Engineer: The target is an XRE family transcriptional regulator from Gammaproteobacteria.

Target sequence: MHPADIKAALEKANSNQLEIARLCKVSDSCVNHIIYGRSTSRRIADVIAAKTGLPLSQLWPGRYEKTPRQAA

Starting nanobody, numbered sequentially along the chain: QVQLQESGGGLVQAGGSLRLSCTYSGQTENIFTMGWFRQAPGKERETVATIGLNNGYAQYADAVKGRFTISRDNAKDTVYLEMNSLKPEDTAVYYCASFSLNPGGTLKSNWGQGTQVTVSS

In silico complex, binder last:
């Protein structure tokens, strides 16, 4: 998903990057990096997915889809 | 603790309709999103629909848009999934889930036991 579309999905869910940063207790730039796929955090990504109602695979194709090593 | 109870699943012919219900109870005041998810045999669990509990904003998977409607009754602490124009590919176990945050900002999710929906051709 394009980062602009992820931001728009947050706005449509009556949320935004600053709210995600506050809820997850991280900086706004940290959330911005996650949205743009410049870094990964399953903890933050899970909150964005729950807020927007979109799966991680739609938000960030291929970034969070690997099973945990122990599950294999 | 949040408890979730699904109901309304069953067997239906293609083109038919079902309404699923999910009643939630317990520590529910911090839930920000509820959703319906499904898992078919041999497949990974996938999102069907979600609804924001404070704003009522609903989102749908592309495969169900125009056929399924998610809704919430705040007075009854219940979320519904109205499923119309059902297809055999909608056959799955349907799960209700709730999403809230722990005080440390970690996602807290709770899942129901699931209800079987079977659509025959």
């Amino acid at each position: 998903m394009h980062p602009a579309d992820i931001k728009a999905a947050l706005e449509k869910a009556n949320s935004n990057q600053l709210e995600i940063a506050r809820l997850c207790k991280v900086s706004d730039s940290c959330v911005n990096h996650i949205i743009y796929g410049r870094s990964t955090s399953r903890r933050i990504a899970d909150v964005i997915a729950a807020k927007t109602g979109l799966p991680l695979s739609q938000l960030w194709p291929g970034r969070y889809e690997k099973t945990p090593r122990q599950a294999a | 603790q949040v408890q979730l109870q699904e109901s309304g699943g069953g067997l239906v012919q293609a083109g038919g309709s079902l309404r699923l219900s999910c009643t939630y109870s317990g520590q529910t005041e911090n839930i920000f999103t509820m959703g319906w998810f499904r898992q078919a045999p041999g497949k990974e669990r996938e999102t069907v629909a979600t609804i924001g509990l404070n704003n009522g904003y609903a989102q749908y998977a592309d495969a169900v848009k125009g056929r399924f409607t998610i809704s919430r009754d705040n007075a009854k602490d219940t979320v519904y999934l109205e499923m119309n124009s059902l297809k055999p590919e909608d056959t799955a176990v349907y799960y209700c889930a709730s999403f809230s945050l722990n005080p440390g900002g970690t996602l807290k999710s709770n899942w129901g036991q699931g209800t079987q929906v079977t659509v025959s051709s």

Analyst: All structures and outcomes here are computed predictions, with no experimental check.

Engineer: Judge the L101V mutant: does predicted binding to the target drop?

Analyst: No, it climbs sharply, and this becomes the working design. Leucine and valine at this CDR3 position both rest against the target's helical L23, so the contacts don't explain the gain. The shorter, branched side chain may fit that hydrophobic spot more easily.

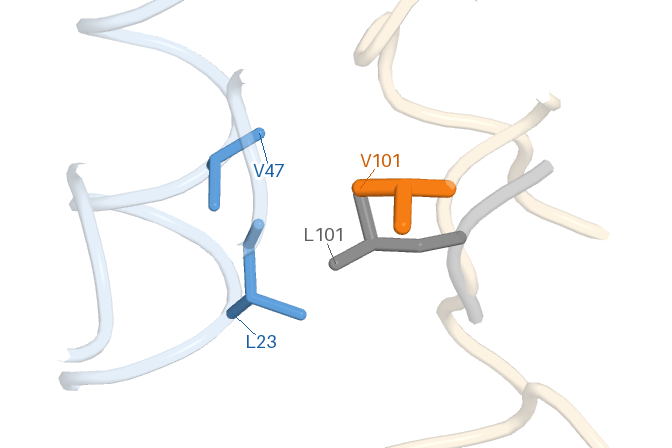
L101V beside target L23 and V47, with the old side chain gray, the new one orange and target residues blue. Each close-up shows one of several predicted models, with close polar atoms joined by dashes; only those that persist from model to model count as bonds in the text.

Engineer: Does G105K make this a better or a worse binder?

Analyst: A worse one, by prediction, so glycine stays. The backbone of G105 in CDR3 hydrogen-bonds to target R43, whereas lysine only grazes that arginine and brings a like charge. Binder Q59 gains a hydrogen bond to the target's T52 backbone and binder P103 meets target K25, apparently without compensating.

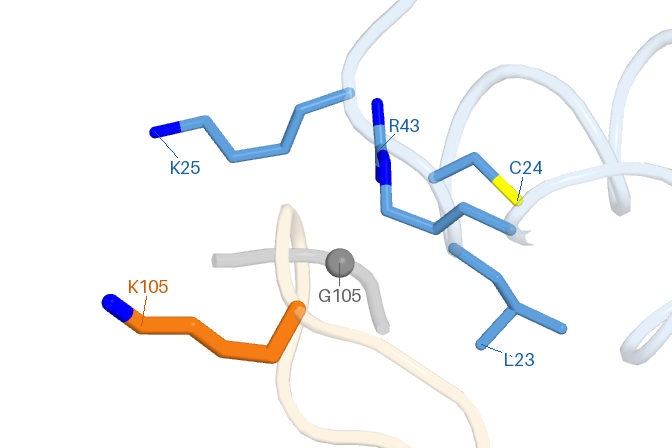
G105K with target L23, C24, K25 and R43.

Engineer: Say what G104D does to the interaction with the target.

Analyst: It tightens the modelled interaction greatly and joins the working design. This CDR3 glycine's backbone hydrogen-bonds to target R43, while aspartate scarcely reaches it. Elsewhere, binder Q59 bonds to the target's T52 backbone and settles against its G53. The benefit may be indirect, though G105K gains that same bond and fares worse.

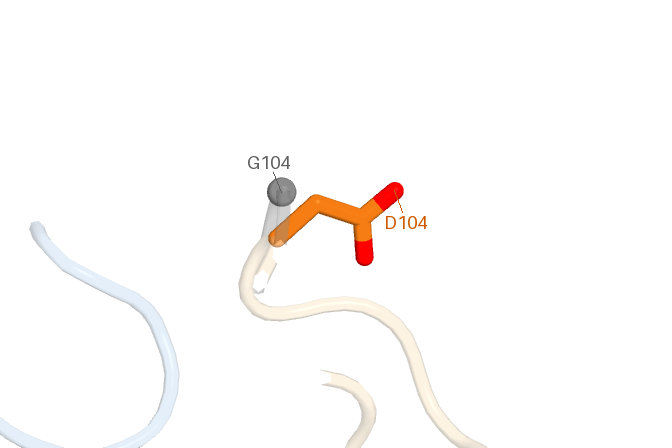
G104D, with no target residue near enough to be drawn.

Engineer: What happens to binding if we go with N102D+T106N?

Analyst: Predicted binding gets much weaker, and neither substitution is kept. In CDR3, position 102 goes from no steady contact to brushing target K25, while 106 stays against target R43. Binder T33 loses its hydrogen bond to the target's A50 backbone, and binder T47 replaces T50 and Q59 against target G53. This pair alone can't show which substitution is responsible.

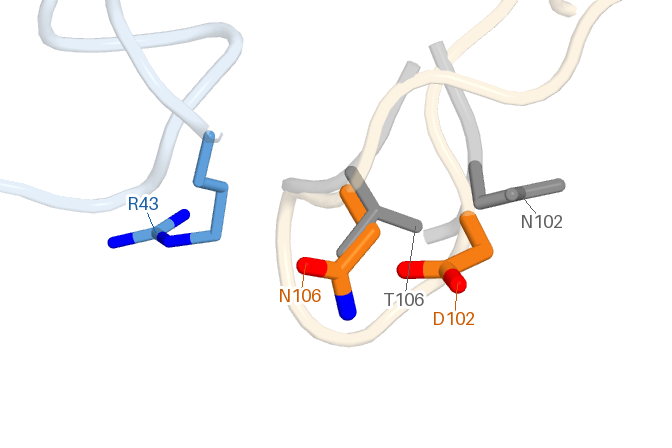
N102D+T106N with target R43.

Engineer: Is binding diminished in the F99I mutant?

Analyst: Yes, predicted binding is greatly diminished. F99 in CDR3 lies against the target's helical A50, and with isoleucine the nanobody has no reliable placement. A broad ring probably covers that small alanine in a way a branched chain cannot, so phenylalanine stays.

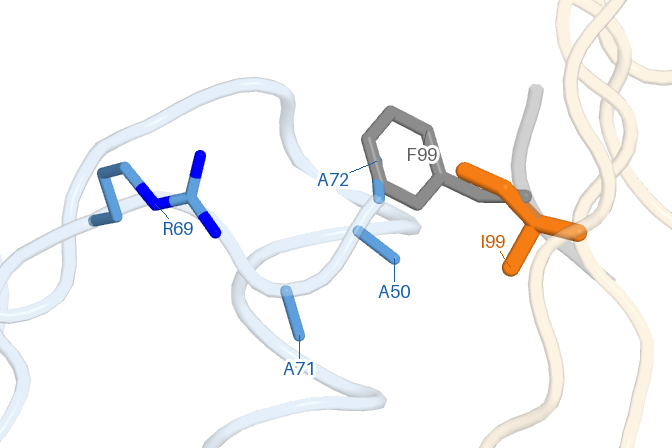
F99I with target A50, R69, A71 and A72.

Engineer: Judge G52T+T106N: does binding drop?

Analyst: No, it climbs in the prediction, and both enter the working design. In CDR2, G52 has no steady contact, but threonine reaches the target's helical A13, and binder N54 now leans on target N14. Position 106 meets target R43 either way. Filling space beside A13 is a plausible reason, though the two substitutions aren't separated here.

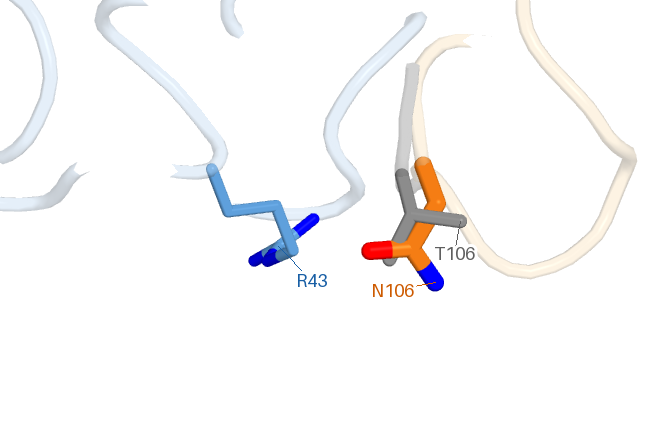
The T106N substitution with target R43.

Engineer: Is the G105D mutant a better or a worse binder?

Analyst: A far worse one, as modelled, and it is dropped. Glycine's backbone bond to target R43 gives way to a complex that can't be placed with confidence. Aspartate might seem a natural partner for arginine, but both charges fare badly here, suggesting the loop needs glycine's small size or flexibility.

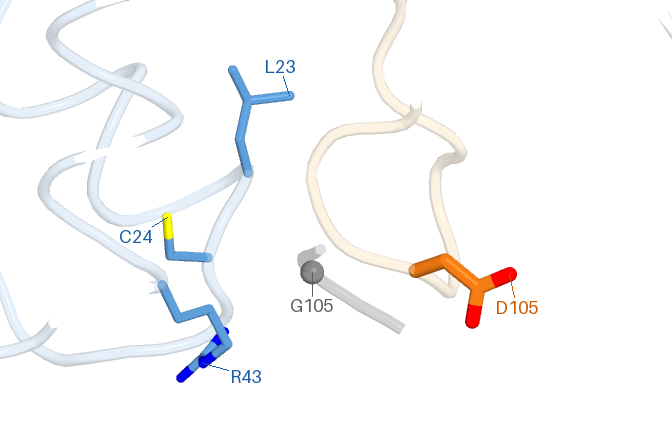
G105D with target L23, C24 and R43.

Engineer: Say what Y57H does to the interaction.

Analyst: Nothing notable; the predicted interaction holds, and tyrosine stays. Either ring at this CDR2 position rests on the target's helical K12, and binder T50 adds a hydrogen bond to the target's G53 backbone. A smaller ring seems enough to lie along the lysine.

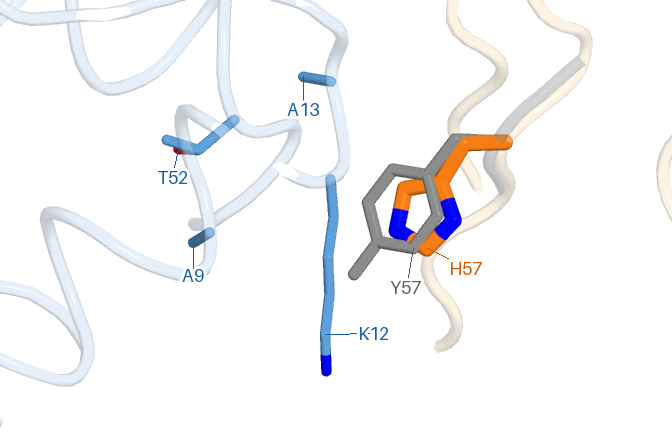
Y57H with target A9, K12, A13 and T52.

Engineer: What happens if we go with T52Y in the binder?

Analyst: Computed binding gets much weaker, so threonine remains. Tyrosine keeps the contact with target A13 and adds a hydrogen bond to target K51, but binder N54 no longer nestles against target N14. The ring may be too bulky for this part of CDR2, whatever its extra bond offers.

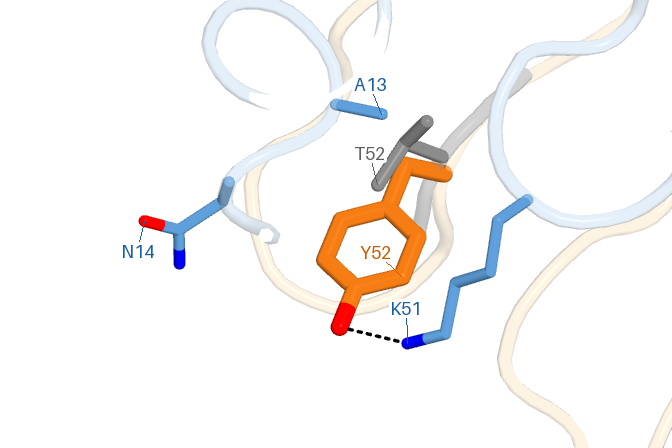
Binder T52Y with target A13, N14 and K51.

Engineer: Is binding diminished in the Y57W mutant?

Analyst: No, predicted binding is undiminished, though no better, and the working design is unchanged. Tryptophan keeps tyrosine's contact with target K12 and extends to A13. With histidine also tolerated, this position appears to accept rings of quite different sizes.

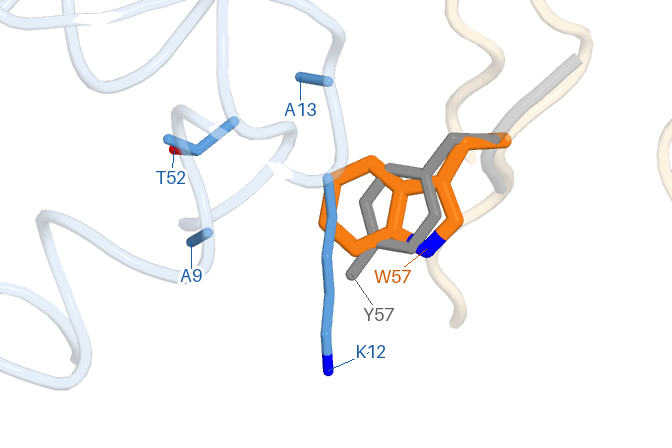
Y57W with target A9, K12, A13 and T52.

Engineer: Judge T52D+N106A: does binding drop?

Analyst: Yes, it drops steeply in the prediction, and both are discarded. Alanine at 106 still touches target R43. Aspartate at 52 trades the contact with target A13 for a salt bridge to K51, but sits near the like-charged E19. The nanobody shifts, losing its T33 bond to the target's A50 backbone and its T50 and N54 packing. Charge repulsion is a suspect, though two residues change at once.

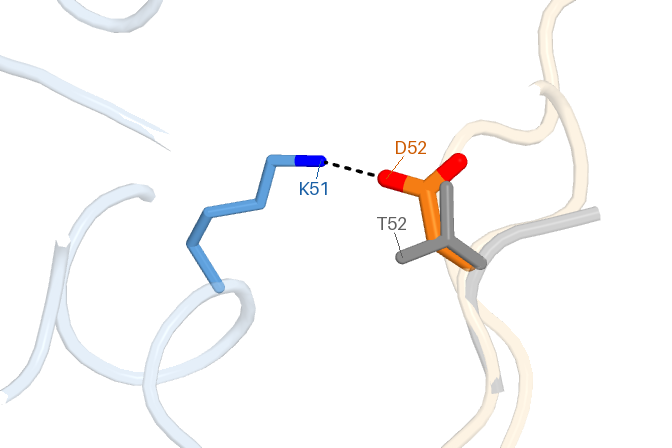
Binder T52D with target K51, the old binder laid onto the new pose.

Engineer: Does F32T+F99L give a better or a worse binder?

Analyst: A far worse one is predicted, so both phenylalanines stay. F32 in CDR1 covers target A50 and K51, and F99 also meets A50. With both rings gone, no trustworthy arrangement emerges. Lost hydrophobic coverage of that helix is a likely cause, but the blame can't be divided.

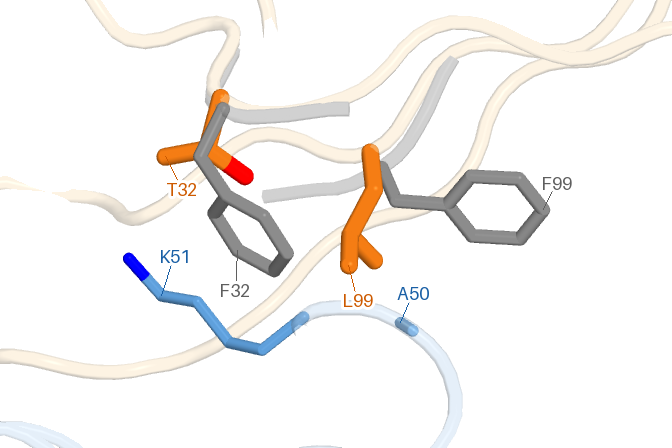
F32T+F99L with target A50 and K51, the mutant laid onto the earlier design's pose.

Engineer: Say what F32D does to the interaction.

Analyst: It loosens the modelled interaction severely and is not kept. The ring's contacts with target A50 and K51 give way to an uncertain placement. Aspartate could in principle pair with the lysine, but this spot seems to need a nonpolar surface against the alanine and the lysine's hydrocarbon stem.

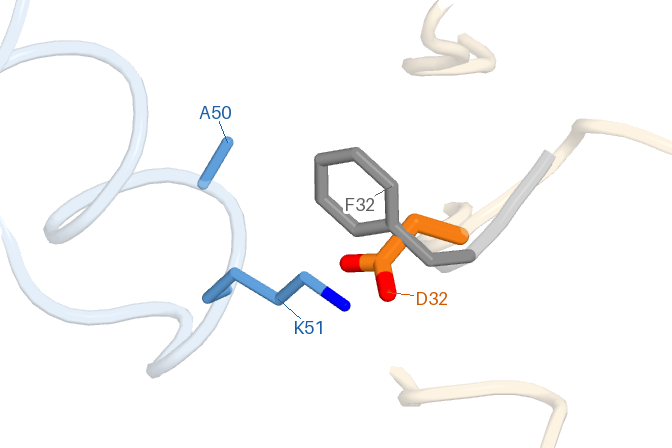
F32D with target A50 and K51, the mutant laid onto the earlier design's pose.

Engineer: What happens with the binder's T52D alone?

Analyst: Predicted binding gets much weaker, so this substitution does harm even without N106A. Aspartate again leaves target A13, pairs with K51 and lies close to E19. The nanobody shifts and loses the same T33, T50 and N54 contacts, despite new ones such as binder F32 on target L23. The salt bridge apparently can't offset the repulsion and displacement, and threonine stays.

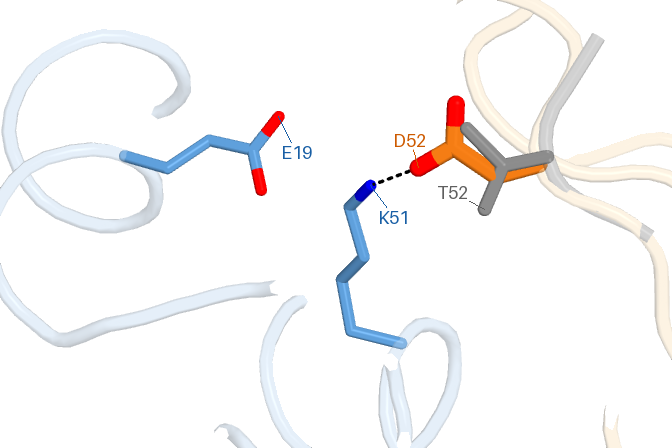
Binder T52D with target E19 and K51, the old binder laid onto the new pose.

Engineer: Is binding diminished in the N55S mutant?

Analyst: Yes, diminished in the prediction, so asparagine is retained. N55 in CDR2 hydrogen-bonds to the target's K12 backbone, whereas serine only skims K12, A13 and N14. Binder N54 also loses its packing on N14, although binder T50 gains a bond to the target's G53 backbone. Serine is probably too short to stand in for the amide.

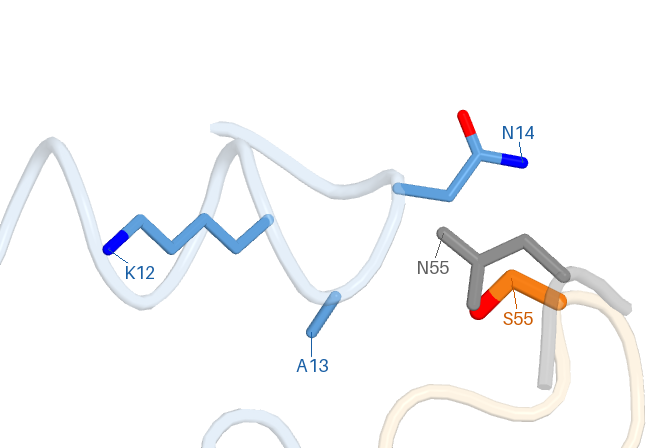
N55S with target K12, A13 and N14.

Engineer: Judge F32G: does binding drop?

Analyst: Yes, computed binding drops heavily, and the substitution is rejected. Glycine leaves no side chain to cover target A50 and K51, and the complex has no dependable pose. As with aspartate, removing the ring seems to take away an anchor.

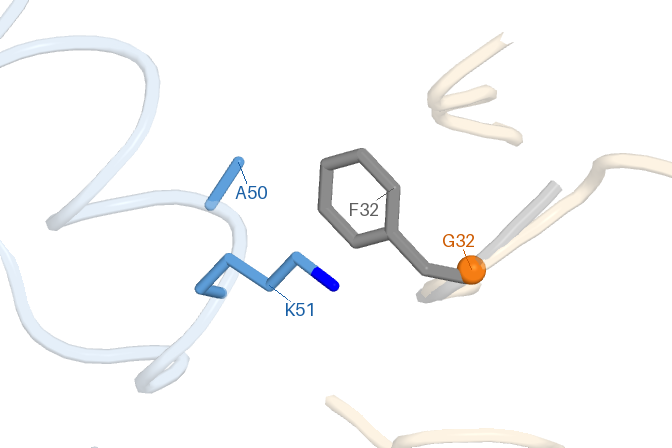
F32G with target A50 and K51, the mutant laid onto the earlier design's pose.

Engineer: Does L107R make a better or a worse binder?

Analyst: A much worse one, by prediction, so leucine stays. L107 in CDR3 sits against D46, V47 and A50 on the target's helix, and the arginine mutant can't be positioned reliably. Despite the nearby aspartate, a long, charged side chain probably suits the valine and alanine poorly.

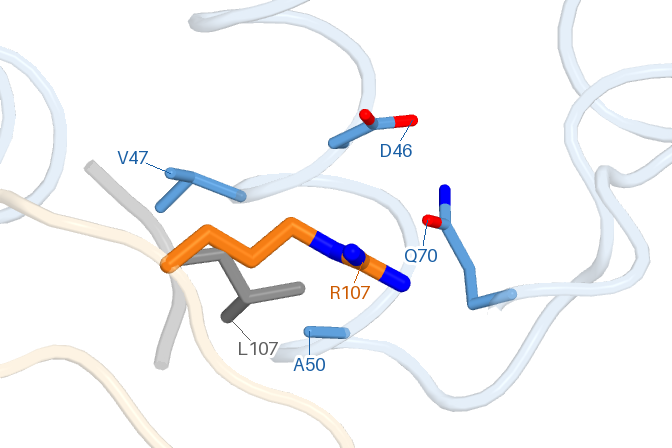
L107R with target D46, V47, A50 and Q70.

Engineer: Say what D104G+N106S does to the interaction.

Analyst: Nothing notable; the predicted interaction holds, and the working design stands. Aspartate at 104 only brushes target R43, and glycine brushes R43 and K25. Serine at 106 rests on R43 as asparagine does. Despite its earlier gain, D104 looks dispensable in this setting, unless serine masks its loss.

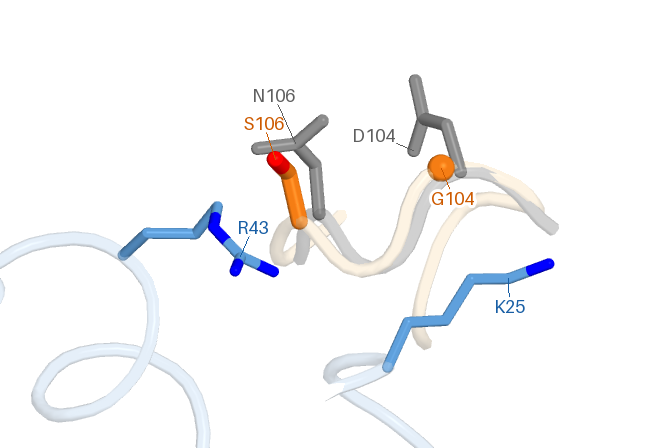
D104G+N106S with target K25 and R43.

Engineer: What happens if we go with T52I+N106T?

Analyst: Nothing really; modelled binding is roughly unchanged, and neither is adopted. Isoleucine keeps the contact with target A13, and threonine keeps that with R43. Binder T50 gains a bond to the target's G53 backbone, while binder N54 loses its packing and Q59 its backbone bond. Position 52 seems content with a compact, branched side chain, with or without a hydroxyl.

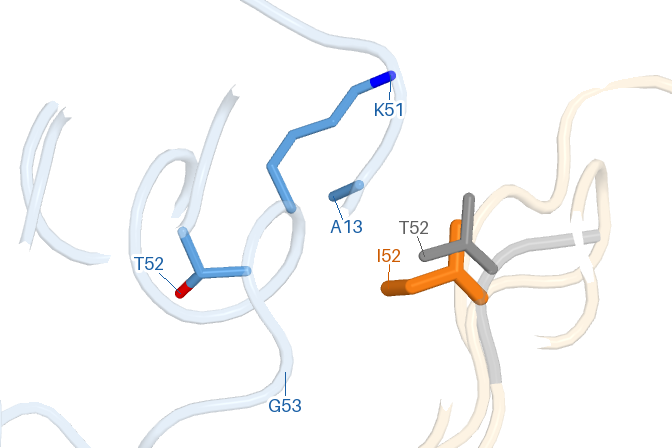
Binder T52I with target A13, K51, T52 and G53.

Engineer: Which design comes out best, and what does this target want from a binder?

Analyst: The best carries G52T+L101V+G104D+T106N. It is predicted to bind far better than the starting nanobody, with a confidently modelled interface.

Final sequence: QVQLQESGGGLVQAGGSLRLSCTYSGQTENIFTMGWFRQAPGKERETVATITLNNGYAQYADAVKGRFTISRDNAKDTVYLEMNSLKPEDTAVYYCASFSVNPDGNLKSNWGQGTQVTVSS

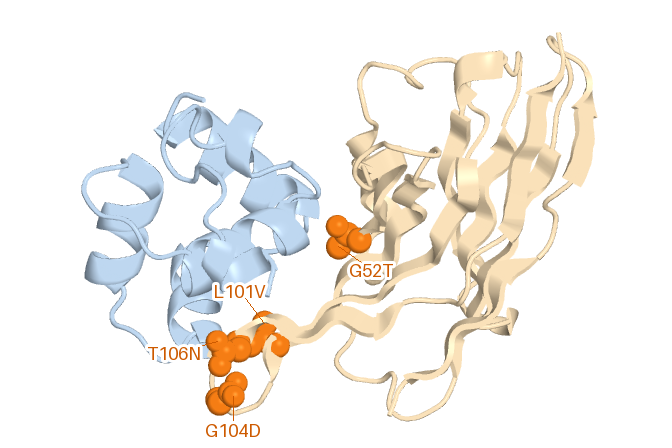
The final complex, with the target pale blue, the binder pale orange and side chains that differ from the start as orange spheres.

Analyst: The predictions favor hydrophobic coverage of the target helix bearing D46, V47, A50 and K51, supplied by binder F32, F99 and L107. Beside them, valine is preferred over leucine at 101, against target L23 and V47. Glycine at 105 preserves a backbone bond to target R43, while 104 and 106 appear more forgiving.

In CDR2, they favor a compact, uncharged, branched residue at 52 against target A13, asparagine at 55 to reach the target's K12 backbone, and a ring at 57, where all three tried perform alike. Binder T33 and Q59 add hydrogen bonds to the target's backbone at A50 and T52.

They disfavor removing either phenylalanine, shortening N55, placing a bulky ring at 52, and putting the charges tried at 32, 52, 105 or 107. An opposite charge nearby on the target is not reason enough to give up a well-fitting neutral residue.